# Editing a minibinder against RsbW

RsbW is a bacterial serine/threonine-protein kinase. The site considered here combines a hydrophobic patch on its helices, several charged side chains and a neighbouring loop.

Target sequence: MSEAHVSDRIEVDAKTQNLAKVREFLHGTIKRSALPAVDINKVVLAVDEAVANIIQHGYAGRDDGKIEVQIDADDKRFTIRVIDSGISYDTARGADANKDLDMKAHVTAGSKRGLGLFIMRKVMDEVRYDSKEGQQNVLTLVKNIKA

Starting binder, 67 residues: MKIFTDEQIEQAIEQAKEIFPEDLSNLSLDQFSYIASKIAIVQNGINLSYSEEAFEEVREKLIELMQ

All structures and binding outcomes here are computed rather than measured.

At the start, the binder's Phe20, Leu27 and Ile35 gather around the target's Phe118. The binder's third helix runs past target Leu115, Ile119 and Leu45, the following loop reaches target Arg23, and the fourth helix meets target Lys112. Each candidate is made from, and compared with, the best design so far, called the reference.

## Glu22 to Gln, Ser28 to Leu and Tyr34 to His

Judged against the starting design, the candidate with these three edits has a looser predicted hold. In the third helix, Tyr34 hydrogen-bonds to target Glu49 and touches target Ile119. Histidine does neither, and binder Lys38 also loses its salt bridge to target Asp48. Binder positions 22 and 28 have little or no contact, so losing the tyrosine is the likeliest cause, though it is not tested alone.

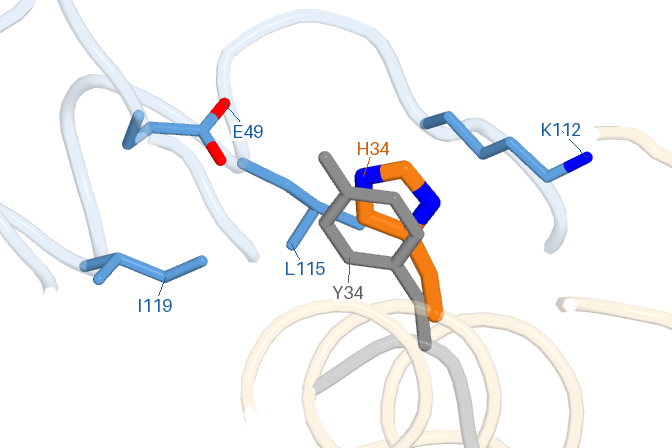
Tyr34 to His, with the old side chain gray, the new one orange, and target Glu49, Lys112, Leu115 and Ile119 blue. Each close-up shows one of several predicted models, with close polar atoms joined by dashes; the text counts only contacts that most of the models share.

## Asn47 to Gln

With Asn47 changed to Gln, the binder is predicted to perform like the reference, which stays. Either amide at this loop position only grazes target Thr16, Gln17, Ala20 and Arg23, so the extra length appears to add nothing.

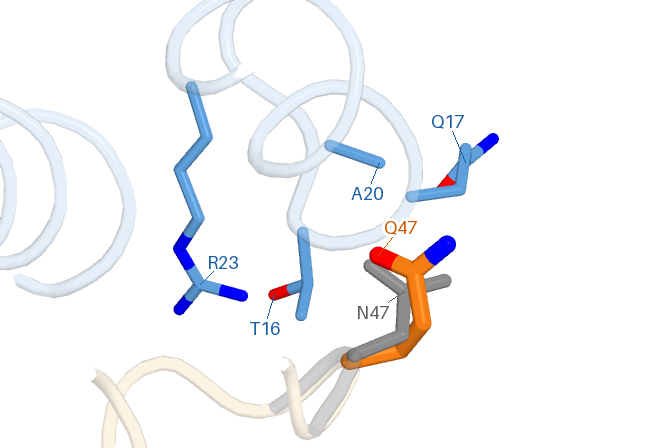
Asn47 to Gln beside target Thr16, Gln17, Ala20 and Arg23.

## Val42 to Ile

Carrying Val42 to Ile, the binder is expected to attach more firmly. Valine, in the third helix, rests against target Val44 and Asp48, while isoleucine reaches Arg23, Leu45 and Asp48. Binder Phe20 and Lys38 also gain contact with target Leu45. The added carbon plausibly fills spare room while preserving a branched, nonpolar shape. This candidate becomes the reference.

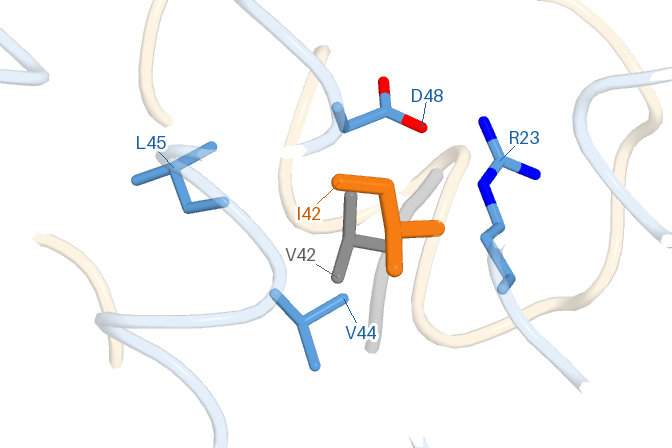
Val42 to Ile among target Arg23, Val44, Leu45 and Asp48.

## Met1 to Gly

If you change Met1 to Gly, predicted binding stays put. Neither residue makes lasting contact with the target from this end of the chain, and the edit is not kept.

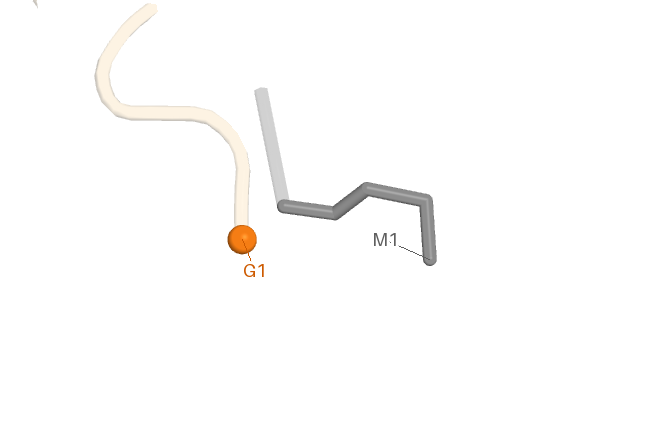
Met1 to Gly, with no target residue near enough to draw.

## Gln31 to Arg

Compared with the reference, the Gln31 to Arg candidate has a looser modelled hold and is set aside. This third-helix glutamine lies against target Ser111 and Leu115. Arginine trades Ser111 for target Phe118, while binder Phe20 loses target Leu45 and Ile119. The longer, charged side chain may shift the binder, at a cost that a new salt bridge from binder Glu22 to target Lys122 does not repay.

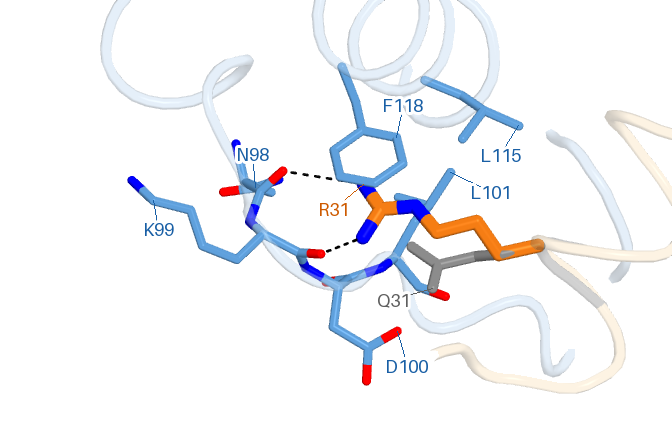
Gln31 to Arg near target Asp100, Leu101, Leu115 and Phe118, with the old binder laid onto the new pose.

## Phe20 to Trp, Ile42 to Val and Gln43 to Ala

With these three edits, the binder is predicted to fall far short of the reference. In the loop after the first helix, tryptophan keeps Phe20's contacts with target Phe118, Ile119 and Lys122 but misses Leu45 and Val123. Val42 undoes an earlier gain, and Ala43 gives up a faint contact with target Asn41. The larger ring may fit poorly, but its share of the loss cannot be separated out.

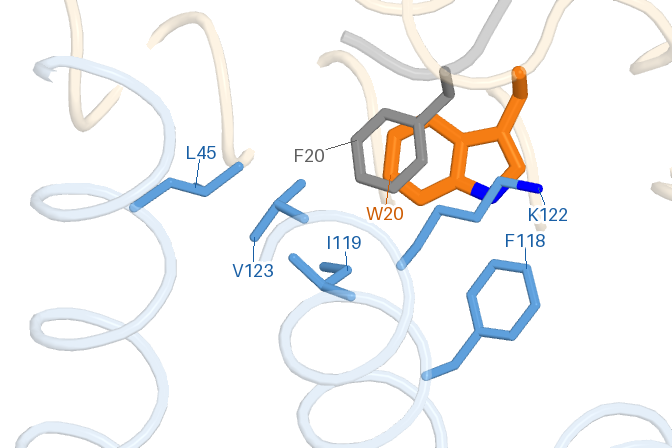
Phe20 to Trp against target Leu45, Phe118, Ile119, Lys122 and Val123.

## Asn47 to Gly

Carrying Asn47 to Gly, the binder is expected to attach less firmly. In the current reference, Asn47 hydrogen-bonds to the backbone of target Gln17 and Ala20, whereas glycine makes no stable contact. Since glutamine was tolerated earlier, the loop may benefit from an amide here, or suffer from glycine's flexibility. Asn47 stays.

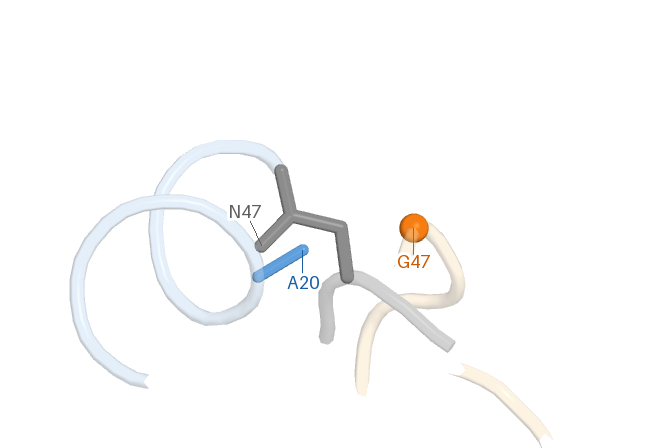
Asn47 to Gly near target Ala20, with the old binder superimposed on the new pose.

## Ile42 to His

If you change Ile42 to His, predicted binding drops sharply. Histidine still touches target Arg23 but leaves Leu45 and Asp48, and binder Phe20 and Ile39 lose target Leu45 too. A flat, polar ring seems a poor replacement for an aliphatic side chain beside that leucine, so Ile42 remains.

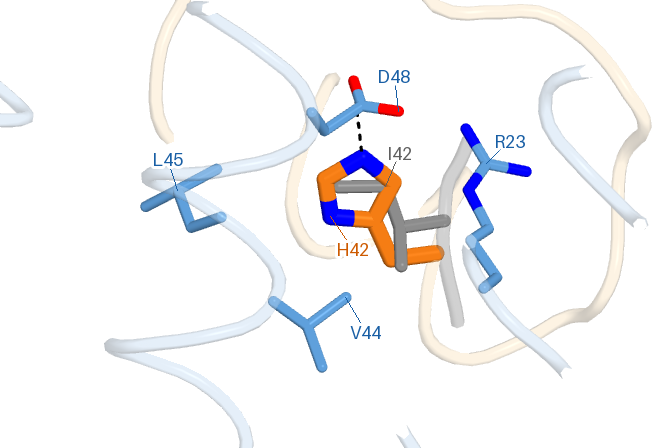
Ile42 to His among target Arg23, Val44, Leu45 and Asp48.

## Gln31 to Val

Judged against the reference, the Gln31 to Val candidate has a looser computed hold. Valine keeps target Leu115 but not Ser111, and binder Phe20 and Ile39 slip off target Leu45. Both replacements tried here lose Ser111, suggesting that glutamine's length and neutral amide suit the target's loop. Gln31 is retained.

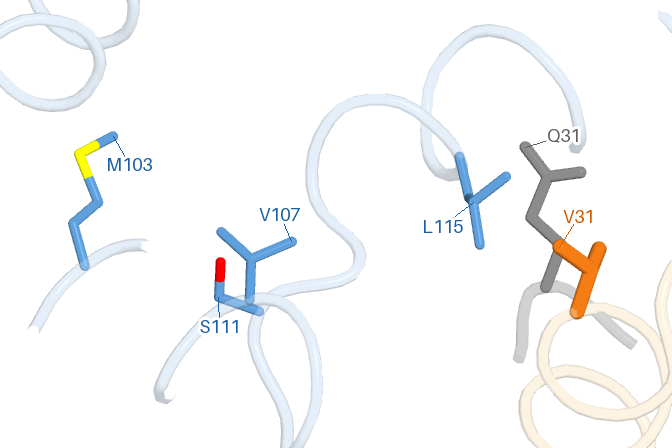
Gln31 to Val beside target Met103, Val107, Ser111 and Leu115.

## Ile39 to Leu, Ile46 to Pro and Ser49 to Glu

With these three edits, the binder is predicted to outperform the reference. In the loop after the third helix, binder Ser49 touches target Ala52. Glutamate instead meets target Leu19, hydrogen-bonds to the Ala20 backbone and forms a salt bridge with Arg23.

In the same binder loop, Pro46 loses isoleucine's backbone hydrogen bond to target Arg23, while Leu39 in the helix only brushes target Asn41 and Leu45. The new charge pair is a plausible source of the gain, but no edit is isolated. All three are carried forward.

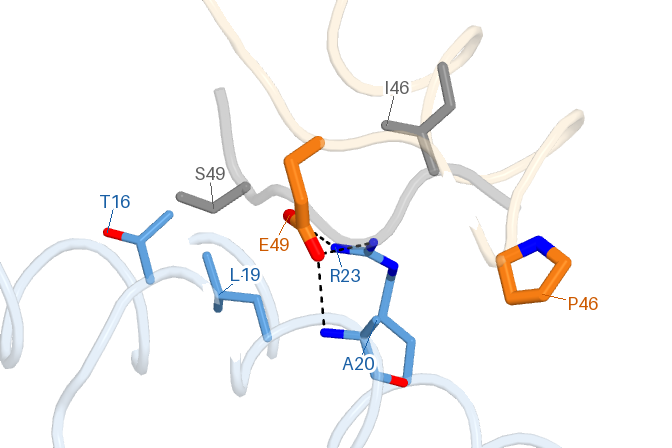
Ser49 to Glu and Ile46 to Pro near target Thr16, Leu19, Ala20 and Arg23, with the old binder laid onto the new pose.

## Phe55 to Ile

Carrying Phe55 to Ile, the binder is expected to attach far less firmly. From the fourth helix, Phe55 leans on target Lys112, a contact that isoleucine lacks. An aromatic face can accommodate both lysine's carbon chain and its charge, which may explain the preference. Binder Glu49 also loses its bonds to target Ala20 and Arg23. Phe55 stays.

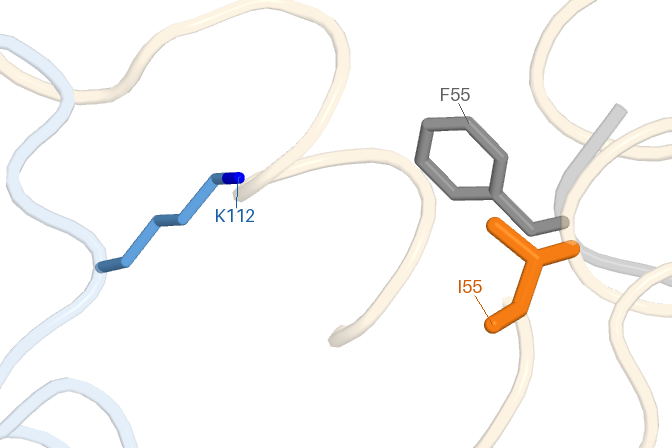
Phe55 to Ile beside target Lys112.

## Leu39 to Ile, Leu48 to Ile and Glu49 to Thr

If you make these three edits, predicted binding goes down steeply, so none is kept. Ile39 regains close contact with target Leu45. In the binder's loop, however, Ile48 loses the backbone hydrogen bond to target Arg23, and Thr49 exchanges the Arg23 salt bridge for contact with target Ala52. Releasing that arginine probably matters, although the edits are only judged together.

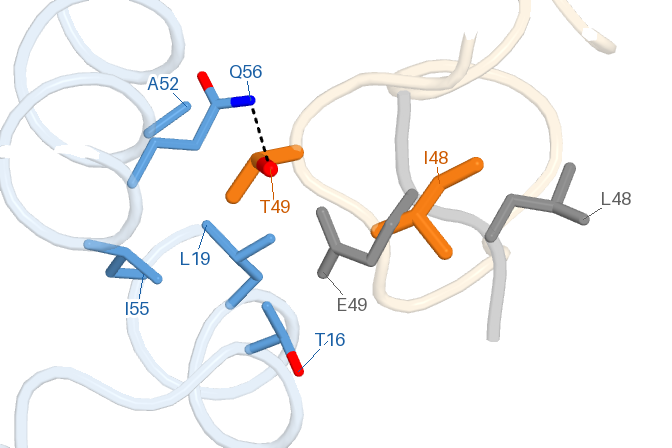
Glu49 to Thr and Leu48 to Ile near target Thr16, Leu19 and Ala52, with the old binder superimposed on the new pose.

## Ile42 to Tyr

Against the reference, the Ile42 to Tyr candidate has a much looser predicted hold and is dropped. Isoleucine now sits against target Val44 and Leu45, while tyrosine touches Arg23 and Val44. Like histidine, it abandons Leu45, which suggests that this spot suits a compact aliphatic group better than a ring.

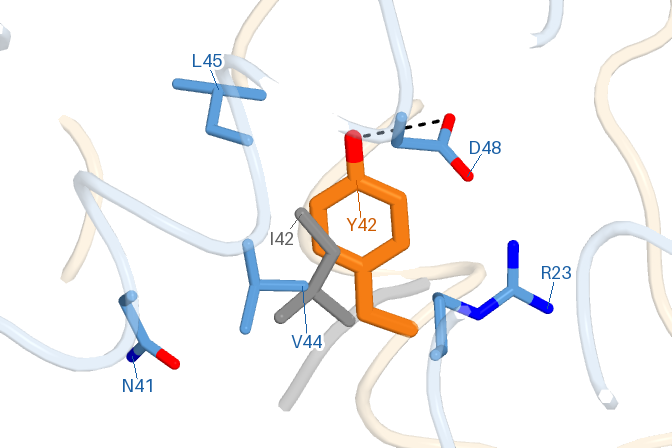
Ile42 to Tyr among target Arg23, Asn41, Val44, Leu45 and Asp48.

## Leu27 to Val

With Leu27 changed to Val, the binder is predicted to underperform the reference. Leucine reaches target Phe118 from the loop before the third helix, and valine is apparently too short to do so. Binder Asp23 loses contact with the same ring. Leu27 remains.

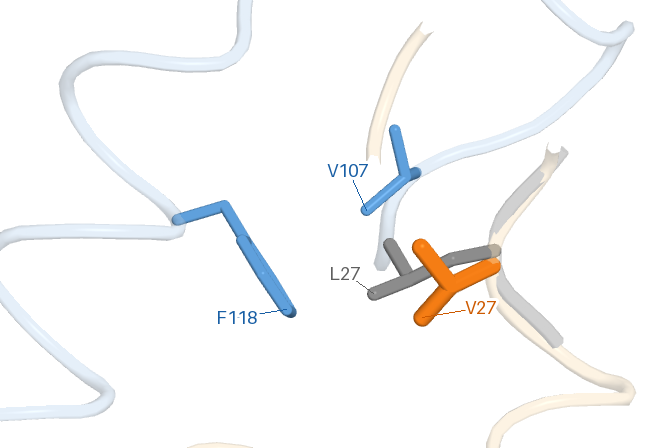
Leu27 to Val beside target Val107 and Phe118.

## Gln43 to Met

Carrying Gln43 to Met, the binder is expected to attach more firmly. Both side chains only skim target Asn41 from the third helix. Elsewhere, binder Gln31 gains a hydrogen bond to the backbone of target Thr108, and binder Tyr34 loses target Ile119. These contacts do not clearly explain the gain. The candidate becomes the reference.

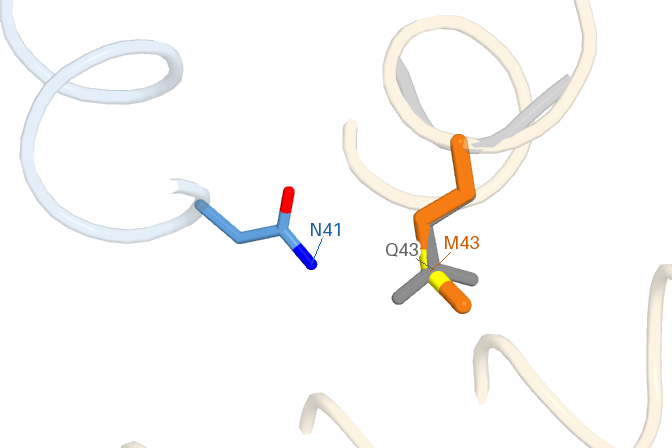
Gln43 to Met beside target Asn41.

## Phe20 to Ile, Tyr34 to Arg and Phe55 to Glu

If you make these three edits, computed binding falls a long way, and the reference stands. Ile20 lacks phenylalanine's contacts with target Leu45, Ile119 and Val123. Arg34 loses the hydrogen bond to target Glu49 and brings a like charge near target Lys112. Glu55 replaces the ring's contact with that lysine by a salt bridge, which does not rescue the combination. Lost packing and repulsion may both contribute.

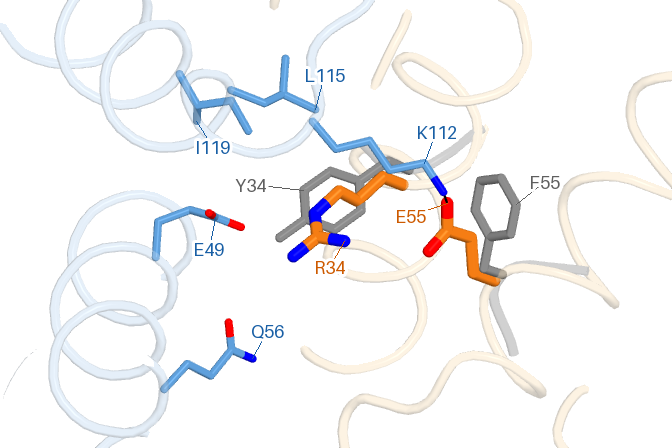
Tyr34 to Arg and Phe55 to Glu near target Glu49, Gln56, Lys112, Leu115 and Ile119.

## Leu48 to Ala

Judged against the reference, the Leu48 to Ala candidate has a looser modelled hold and is not kept. Alanine preserves the backbone hydrogen bond to target Arg23, but neighbouring binder Glu49 loses its bonds to target Ala20 and Arg23. Leucine may therefore help indirectly, by holding the loop in shape.

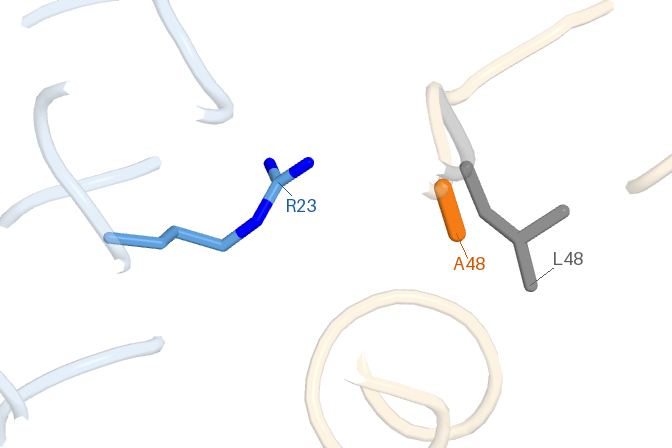
Leu48 to Ala beside target Arg23.

## The final design and what RsbW wants

The best design carries Ile39 to Leu, Val42 to Ile, Gln43 to Met, Ile46 to Pro and Ser49 to Glu. It is predicted to bind far better than the start, and its interface is modelled with confidence.

Final sequence: MKIFTDEQIEQAIEQAKEIFPEDLSNLSLDQFSYIASKLAIIMNGPNLEYSEEAFEEVREKLIELMQ

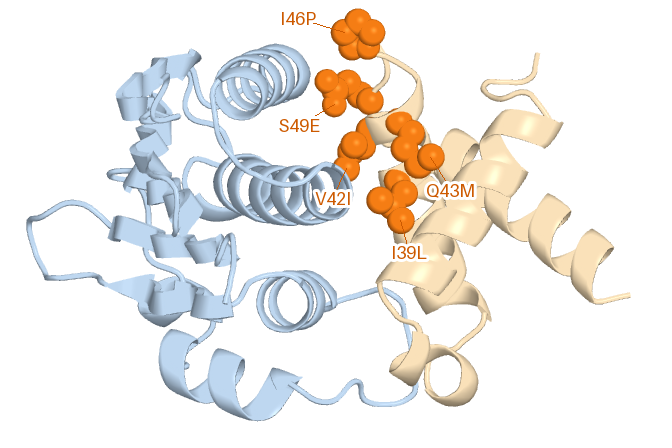
The final complex, with the target pale blue, the binder pale orange and side chains that differ from the start as orange spheres.

Over the target's hydrophobic surface, the predictions favor closely fitted nonpolar side chains. Binder Phe20 spans target Leu45, Phe118 and Ile119, binder Leu27 reaches Phe118, and binder Ile42 sits against Leu45. They also favor methionine at binder position 43, for reasons that remain unclear.

Around that surface, they favor matched polar partners: binder Gln31 for the target loop around Ser111, binder Tyr34 for target Glu49, and binder Phe55 as an aromatic face for target Lys112. Near target Arg23, they favor a binder loop with an amide at 47, leucine at 48 and glutamate at 49. The evidence for binder positions 20, 34 and 49 comes only from combined edits, and the salt bridges of binder Asp23, Lys38 and Glu52 are never tested directly.

In the binder, the predictions argue against polar rings at 42, arginine or valine at 31, shortened side chains at 27, 47 or 48, and removing the aromatic ring at 55.